The binding site on this ferredoxin poses a problem of mixed chemistry. Acidic side chains lie beside cysteine-rich loops and aromatic residues, so an antibody must accommodate charge, backbone polar groups and nonpolar surface within one small area.

Target sequence: MKVTLIPERCIACGLCQTYSDLFDYHDNGIVKFYQDDQLLAKEVESQPEILEAIKNCPTRALLKD

Starting antibody Fv: VH: QVQLVQSGAEVKKPGSSVKVSCKASGGSISSNIVSWVRQAPGQGLEWMGWIRAAVGVTNYAQKFQGRVIITADESSNTAYMELNSLKSEDTAVYYCAKQIFVRLEDSGRVTRVWAGIWGQGTMVTVSS VL: DIVLTQTPLSLPVSLGDQASISCRSSQSLLGSNGISSVHWYLQKPGQSPKLLIYKDSNRFSGVPDRFSGSGSGTDFTLKISRVEAEDLGVYFCSQLSDSLRVTFGAGTKLELK

Here is the predicted structure of the unmutated complex.
Amino acid sequence: MKVTLIPERCIACGLCQTYSDLFDYHDNGIVKFYQDDQLLAKEVESQPEILEAIKNCPTRALLKD
Amino acid sequence: QVQLVQSGAEVKKPGSSVKVSCKASGGSISSNIVSWVRQAPGQGLEWMGWIRAAVGVTNYAQKFQGRVIITADESSNTAYMELNSLKSEDTAVYYCAKQIFVRLEDSGRVTRVWAGIWGQGTMVTVSS
Amino acid sequence: DIVLTQTPLSLPVSLGDQASISCRSSQSLLGSNGISSVHWYLQKPGQSPKLLIYKDSNRFSGVPDRFSGSGSGTDFTLKISRVEAEDLGVYFCSQLSDSLRVTFGAGTKLELK
């Protein structure tokens, strides 16, 4: 599946990292992919933890296709 | 480097409202979540709610739902907490606190710290 | 809501003693990634709380290494290896739930015998 980040929607709550190590943060708390500061979309294997992070994002800053 | 400075002490009558301000310096009030926490004399800390001003999202503790209004004004770099229908039990020091993010040296990962920086507190006394 | 239970509520010590403070959560704080997170705060008399330990075991900047945090899931501990006068005050544990609601333990007052 393809996971897409929408940083402008992110409230810097830090919740998504508690679900999956796919996610990390810039120093201001805005979501990014782990070990990649520039990438906004990434192909990943479907995992329950990633789906839960997407579902529980309060402002839908994380999307899947 | 971010500092939070709160408005001065207030004395209120039961049934009235109070609005406490929390001004940020060295950073934007809207850059992170700002929480409000109160402490009655001799008691522990009680979370009231938070705001993420940049996206207009609030979350209130159930105990205060319907009585608390948390707002922010980006132009003045200030967050506000308004508590309505005051009772003597609302006598407390009211704190604002800002979430920060800290980079871990081991992994390079950034982790959230809720209530990482605290204002000095505002005493609100409710007496009849 | 998640309840944090701190024990003891009062901890009388002599300077130089080791101190240990417990925080127990009413439900597991483990995220889907198997990691839990509790923060510890110190409130000295007449002051606002100050961050001491974040994410269970990480000392915040300027916190002496005599402070250590440990634990996972439901049980968390703060230890002070040698209590100094400046360590006196009230210690709080805190958590942030998946619904983004904050709770605090009731506090543990560290005081001289």

HC and LC denote the antibody's heavy and light chains, each numbered sequentially; residues without either label belong to the target. All structures and binding effects here are computed, and none is measured. Each trial is compared with the template, the best design so far.

## Trial 1: LC 98

Serine is tried in place of LC Asp98, which lies against Leu15 from CDR-L3. Predicted binding is unchanged, and the template stays. Serine only grazes Leu15 and Tyr19, suggesting that the aspartate contributes little.

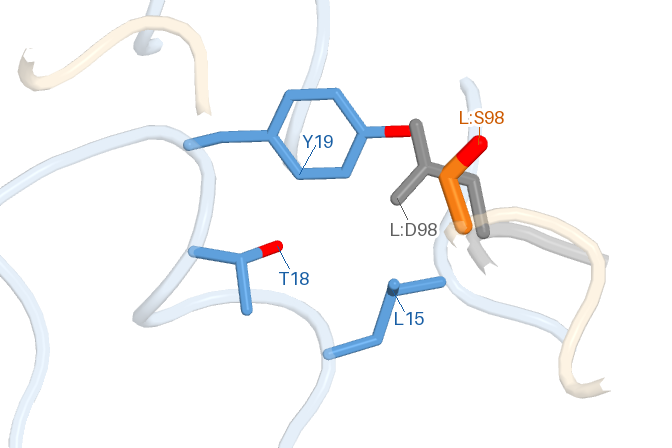
Serine (orange) in place of LC Asp98 (gray), with target Leu15, Thr18 and Tyr19 (blue). Each close-up shows one of several predicted models, with close polar atoms joined by dashes; the text follows the consensus of the predictions, so the two can differ.

## Trial 2: HC 55

Isoleucine goes in place of HC Val55, a CDR-H2 residue resting on Ile11. The mutation is predicted to be neutral and is not kept. Isoleucine makes the same contact, so its extra carbon apparently adds nothing useful.

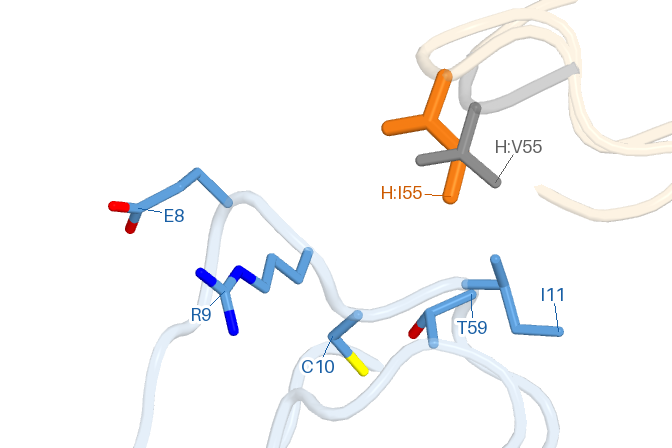
Isoleucine in place of HC Val55, near target Glu8, Arg9, Cys10 and Ile11.

## Trial 3: HC 33

In CDR-H1, valine takes the place of HC Ile33, which touches Cys13. By the model, the variant is about as likely to bind, and the template stands. The shorter side chain has no stable target contact, so this one seems dispensable.

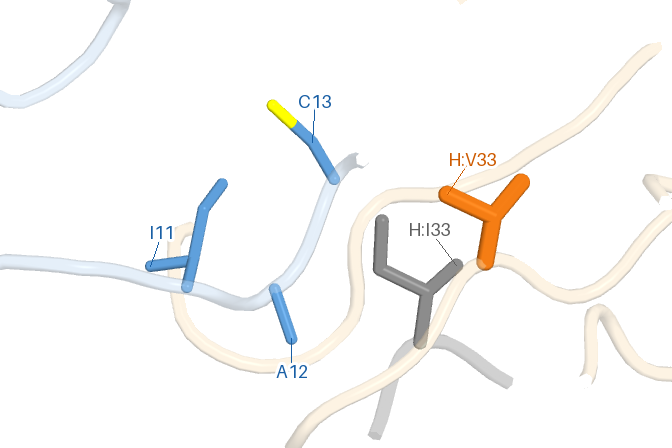
Valine in place of HC Ile33, with target Ile11, Ala12 and Cys13.

## Trial 4: HC 55 and LC 98

Histidine in place of HC Val55, which contacts Ile11, is combined with serine in place of LC Asp98, which contacts Leu15. Predicted binding is improved, and both mutations enter the template. Histidine stays against Ile11 and hydrogen-bonds to the backbone of Glu8 and Cys10, which neither valine nor isoleucine side chains can do. Since the serine alone is neutral and again contacts little, the histidine probably supplies the gain.

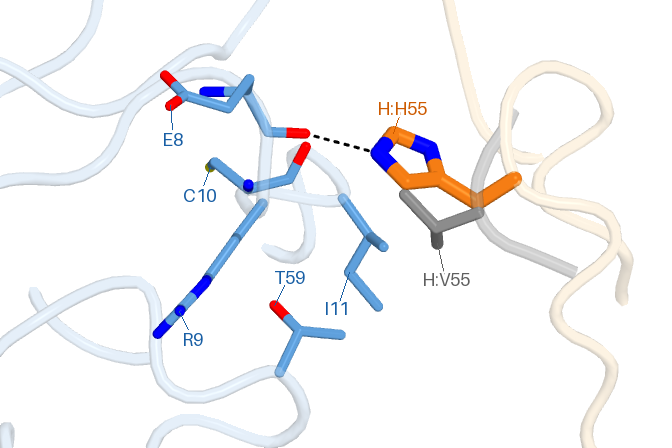
Histidine in place of HC Val55, with target Glu8, Arg9, Cys10 and Ile11.

## Trial 5: HC 109 and LC 31

This trial puts lysine in place of HC Arg109 and tyrosine in place of LC Gly31. From CDR-H3, the arginine hydrogen-bonds to the backbone of Asp21 and Phe23 and lies against Asp21, Asp24 and Tyr34; the glycine, in CDR-L1, grazes Thr18.

The pair is predicted to be deleterious and is dropped. Lysine forms a salt bridge with Asp21 but lacks the backbone bonds. Tyrosine packs against Thr18, while LC Ser32 loses Glu49 and LC Asn33 loses Tyr19. Either mutation could be responsible.

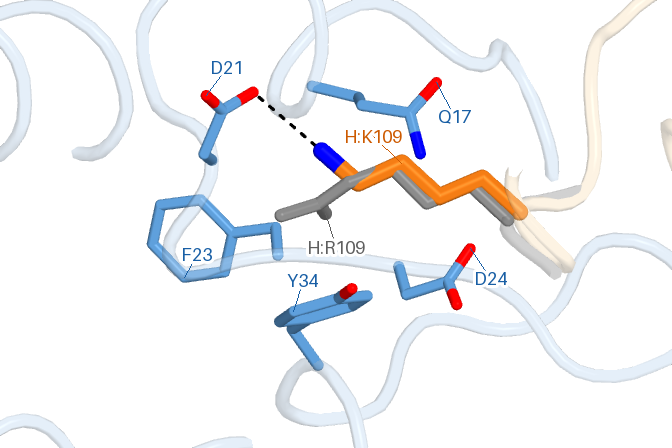
Lysine in place of HC Arg109, with target Asp21, Phe23, Asp24 and Tyr34.

## Trial 6: HC 103 and 109

Tyrosine stands in place of HC Arg103, the salt-bridge partner of Asp27, and glycine in place of HC Arg109, which binds around Asp21. Predicted binding is greatly reduced, so the template is retained. The model finds no reliable docking arrangement, leaving new contacts unknown. Removing two positive charges facing acidic residues is a plausible cause, though their shares cannot be separated.

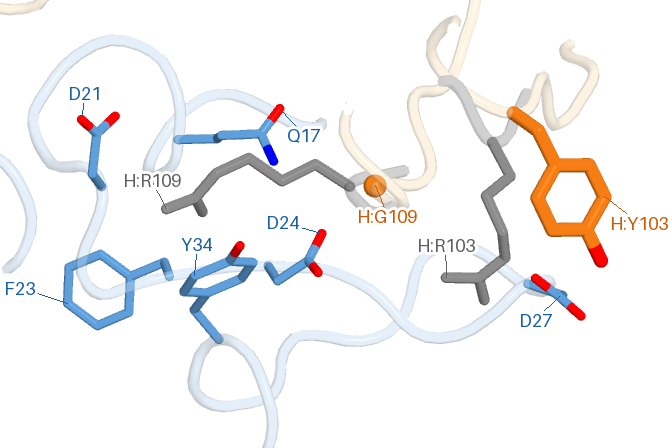
Tyrosine in place of HC Arg103 and glycine in place of HC Arg109, overlaid on the template's pose near target Asp21, Asp24 and Asp27.

## Trial 7: HC 107

Phenylalanine is introduced in place of HC Ser107, whose backbone hydrogen-bonds to Tyr34. The variant is less likely to bind, by the model, and is set aside. The bond disappears and phenylalanine only brushes Tyr34, perhaps because its bulk shifts this part of CDR-H3.

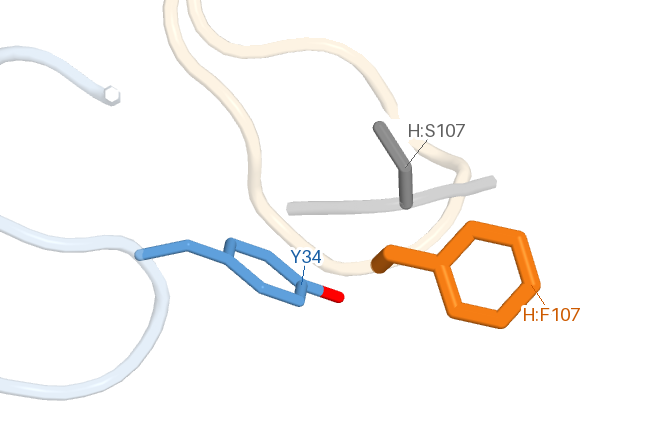
Phenylalanine in place of HC Ser107, beside target Tyr34.

## Trial 8: LC 32

Threonine is tried in place of LC Ser32, which forms a backbone-to-backbone hydrogen bond with Thr18 and touches Tyr19 and Glu49. The predicted effect is neutral, leaving the template as it is. Threonine keeps the Thr18 bond and gains one to the Tyr19 backbone, but loses Glu49, while LC Asn33 loses its own Tyr19 bond. These exchanges may cancel.

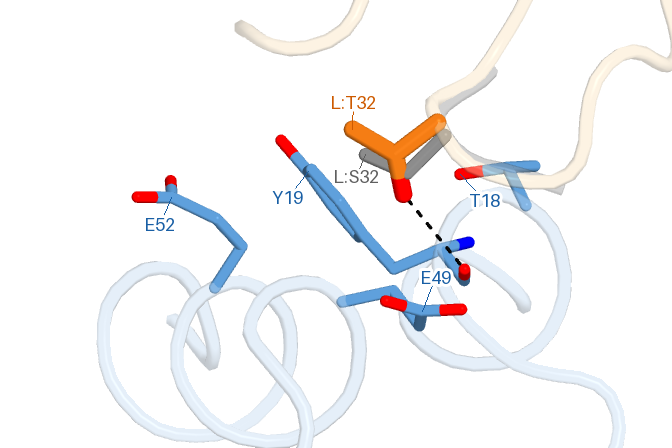
Threonine in place of LC Ser32, with target Thr18, Tyr19 and Glu49.

## Trial 9: HC 52

Lysine goes in place of HC Arg52, a CDR-H2 residue that rests on Ile11 and hydrogen-bonds to its backbone. By the model, this variant is more likely to bind, and it becomes the template. Lysine preserves both interactions, and HC His55 now also touches Arg9. The slimmer side chain may let the loop settle, but the contacts explain little.

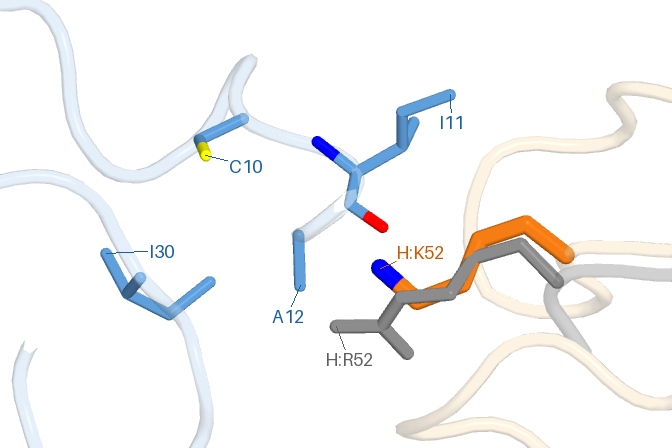
Lysine in place of HC Arg52, with target Cys10, Ile11 and Ala12.

## Trial 10: HC 57

Leucine takes the place of HC Val57, which makes marginal contact with Ile11 from CDR-H2. Predicted binding is unchanged, and valine stays. Leucine packs against Ile11, but HC Lys52 loses its hydrogen bond there; the gain may offset the loss.

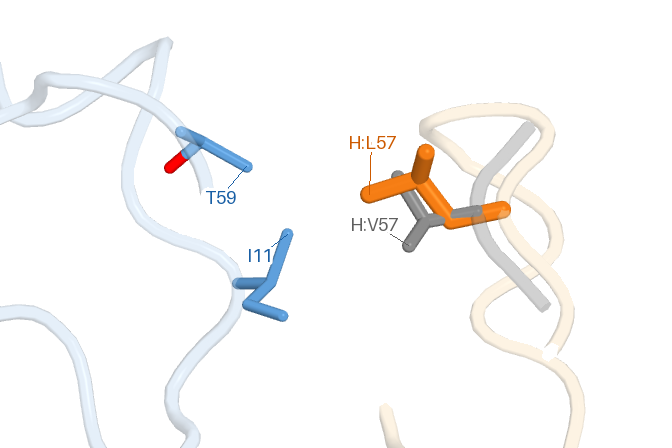
Leucine in place of HC Val57, near target Ile11 and Thr59.

## Trial 11: HC 57

Proline is tried in place of the same HC Val57, at the edge of Ile11. This mutation is predicted to be deleterious and is discarded. Proline makes no lasting contact, HC Lys52 loses its Ile11 bond, and HC His55 loses its Glu8 bond and Arg9 contact. The constrained backbone probably disturbs CDR-H2.

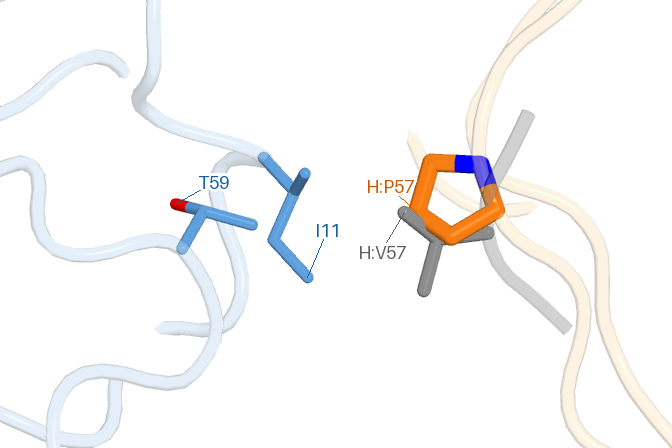
Proline in place of HC Val57, near target Ile11 and Thr59.

## Trial 12: HC 110 and LC 100

Leucine in place of HC Val110 accompanies isoleucine in place of LC Leu100. The valine touches Tyr25 and hydrogen-bonds through its backbone to Gln17 and Asp24; the original leucine, in CDR-L3, contacts Cys13 and Leu15.

The variant is far less likely to bind, by the model, and is not kept. HC Leu110 reaches Asp27 but loses the Gln17 bond, LC Ile100 trades Cys13 for Pro58, and the backbone hydrogen bond made by HC Arg112 moves from Cys13 to Ala12. Altered branching may upset a close fit, although neither mutation is tested alone.

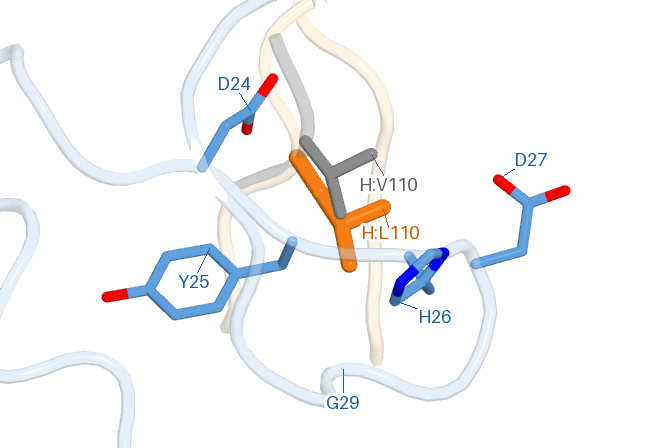
Leucine in place of HC Val110, with target Asp24, Tyr25 and Asp27.

## Trial 13: HC 57

Threonine goes in place of HC Val57, which grazes Ile11. Predicted binding is reduced, and valine remains. Threonine also scarcely meets Ile11, and the HC Lys52 hydrogen bond is lost. All three replacements here lose that bond, and only leucine offers extra packing that might compensate.

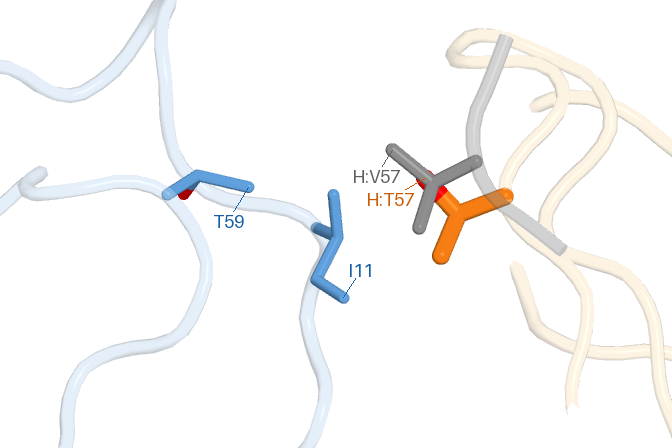
Threonine in place of HC Val57, near target Ile11 and Thr59.

## Trial 14: HC 112

Isoleucine is introduced in place of HC Arg112, a CDR-H3 residue that touches Gly14 and hydrogen-bonds to the Cys13 backbone. The mutation is predicted to be strongly beneficial and joins the template.

Isoleucine packs against Ala12, Cys13, Gly14, Tyr25 and Gly29, an uncharged patch that probably suits a compact hydrophobic side chain better than arginine. HC Trp114 takes over hydrogen bonding to the Cys13 backbone and HC Phe101 gains contact with Asp27, while HC Ile33 leaves Cys13.

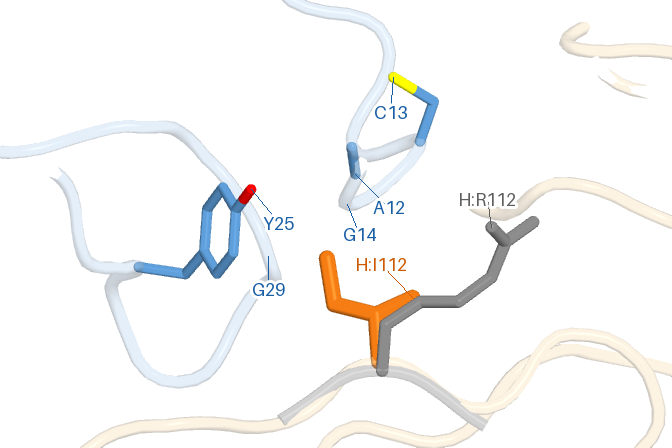
Isoleucine in place of HC Arg112, with target Ala12, Cys13, Gly14, Tyr25 and Gly29.

## Trial 15: HC 109

Glycine alone is tried in place of HC Arg109, which bonds to the Asp21 and Phe23 backbone and contacts Asp24 and Tyr34. Predicted binding is reduced, so arginine stays. Glycine merely brushes Asp24, and HC Ser107 loses its Tyr34 bond. Arginine's reach and multiple hydrogen-bond donors likely matter, consistent with both paired trials that remove it.

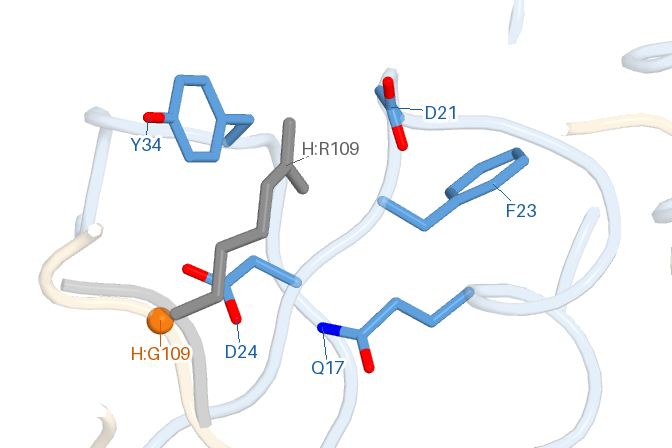
Glycine in place of HC Arg109, with target Asp21, Phe23, Asp24 and Tyr34.

## The resulting design

The best design comes from trial 14 and carries HC Lys52, His55 and Ile112, with LC Ser98. Its interface is modelled with confidence, and it is predicted to be far more likely to bind than the starting antibody.

Final sequence: VH: QVQLVQSGAEVKKPGSSVKVSCKASGGSISSNIVSWVRQAPGQGLEWMGWIKAAHGVTNYAQKFQGRVIITADESSNTAYMELNSLKSEDTAVYYCAKQIFVRLEDSGRVTIVWAGIWGQGTMVTVSS VL: DIVLTQTPLSLPVSLGDQASISCRSSQSLLGSNGISSVHWYLQKPGQSPKLLIYKDSNRFSGVPDRFSGSGSGTDFTLKISRVEAEDLGVYFCSQLSSSLRVTFGAGTKLELK

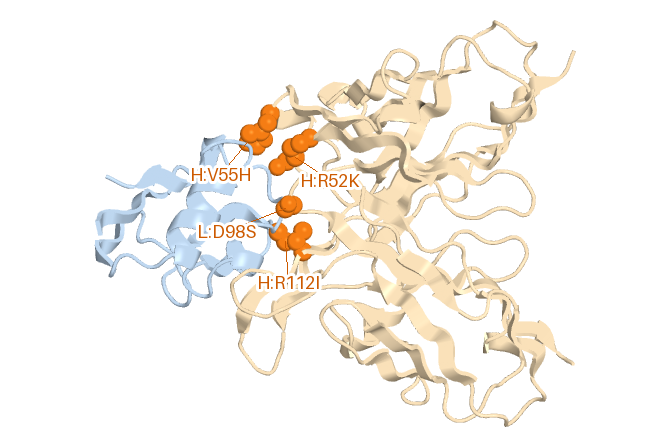
The final complex, with the target pale blue, the antibody pale orange and the mutated side chains as orange spheres.

The predictions favor matching each part of this site separately. The patch around Gly14 and Tyr25 prefers compact hydrophobic bulk at HC 112, with HC Phe101 and Trp114 nearby. The acidic stretch from Asp21 to Asp27 favors arginine at HC 109, while HC Arg103 supplies a salt bridge that is never tested alone. Around Ile11, HC Trp50 provides packing, and lysine at HC 52 and histidine at HC 55 combine packing with hydrogen bonds to the target backbone. LC Ser32 and Asn33 hold the backbone around Thr18, whereas LC 98 and HC 33 tolerate the smaller residues tried.

The model disfavors removing the HC 109 arginine, placing phenylalanine at HC 107, putting proline or threonine at HC 57, and reshaping HC Val110 and LC Leu100 together.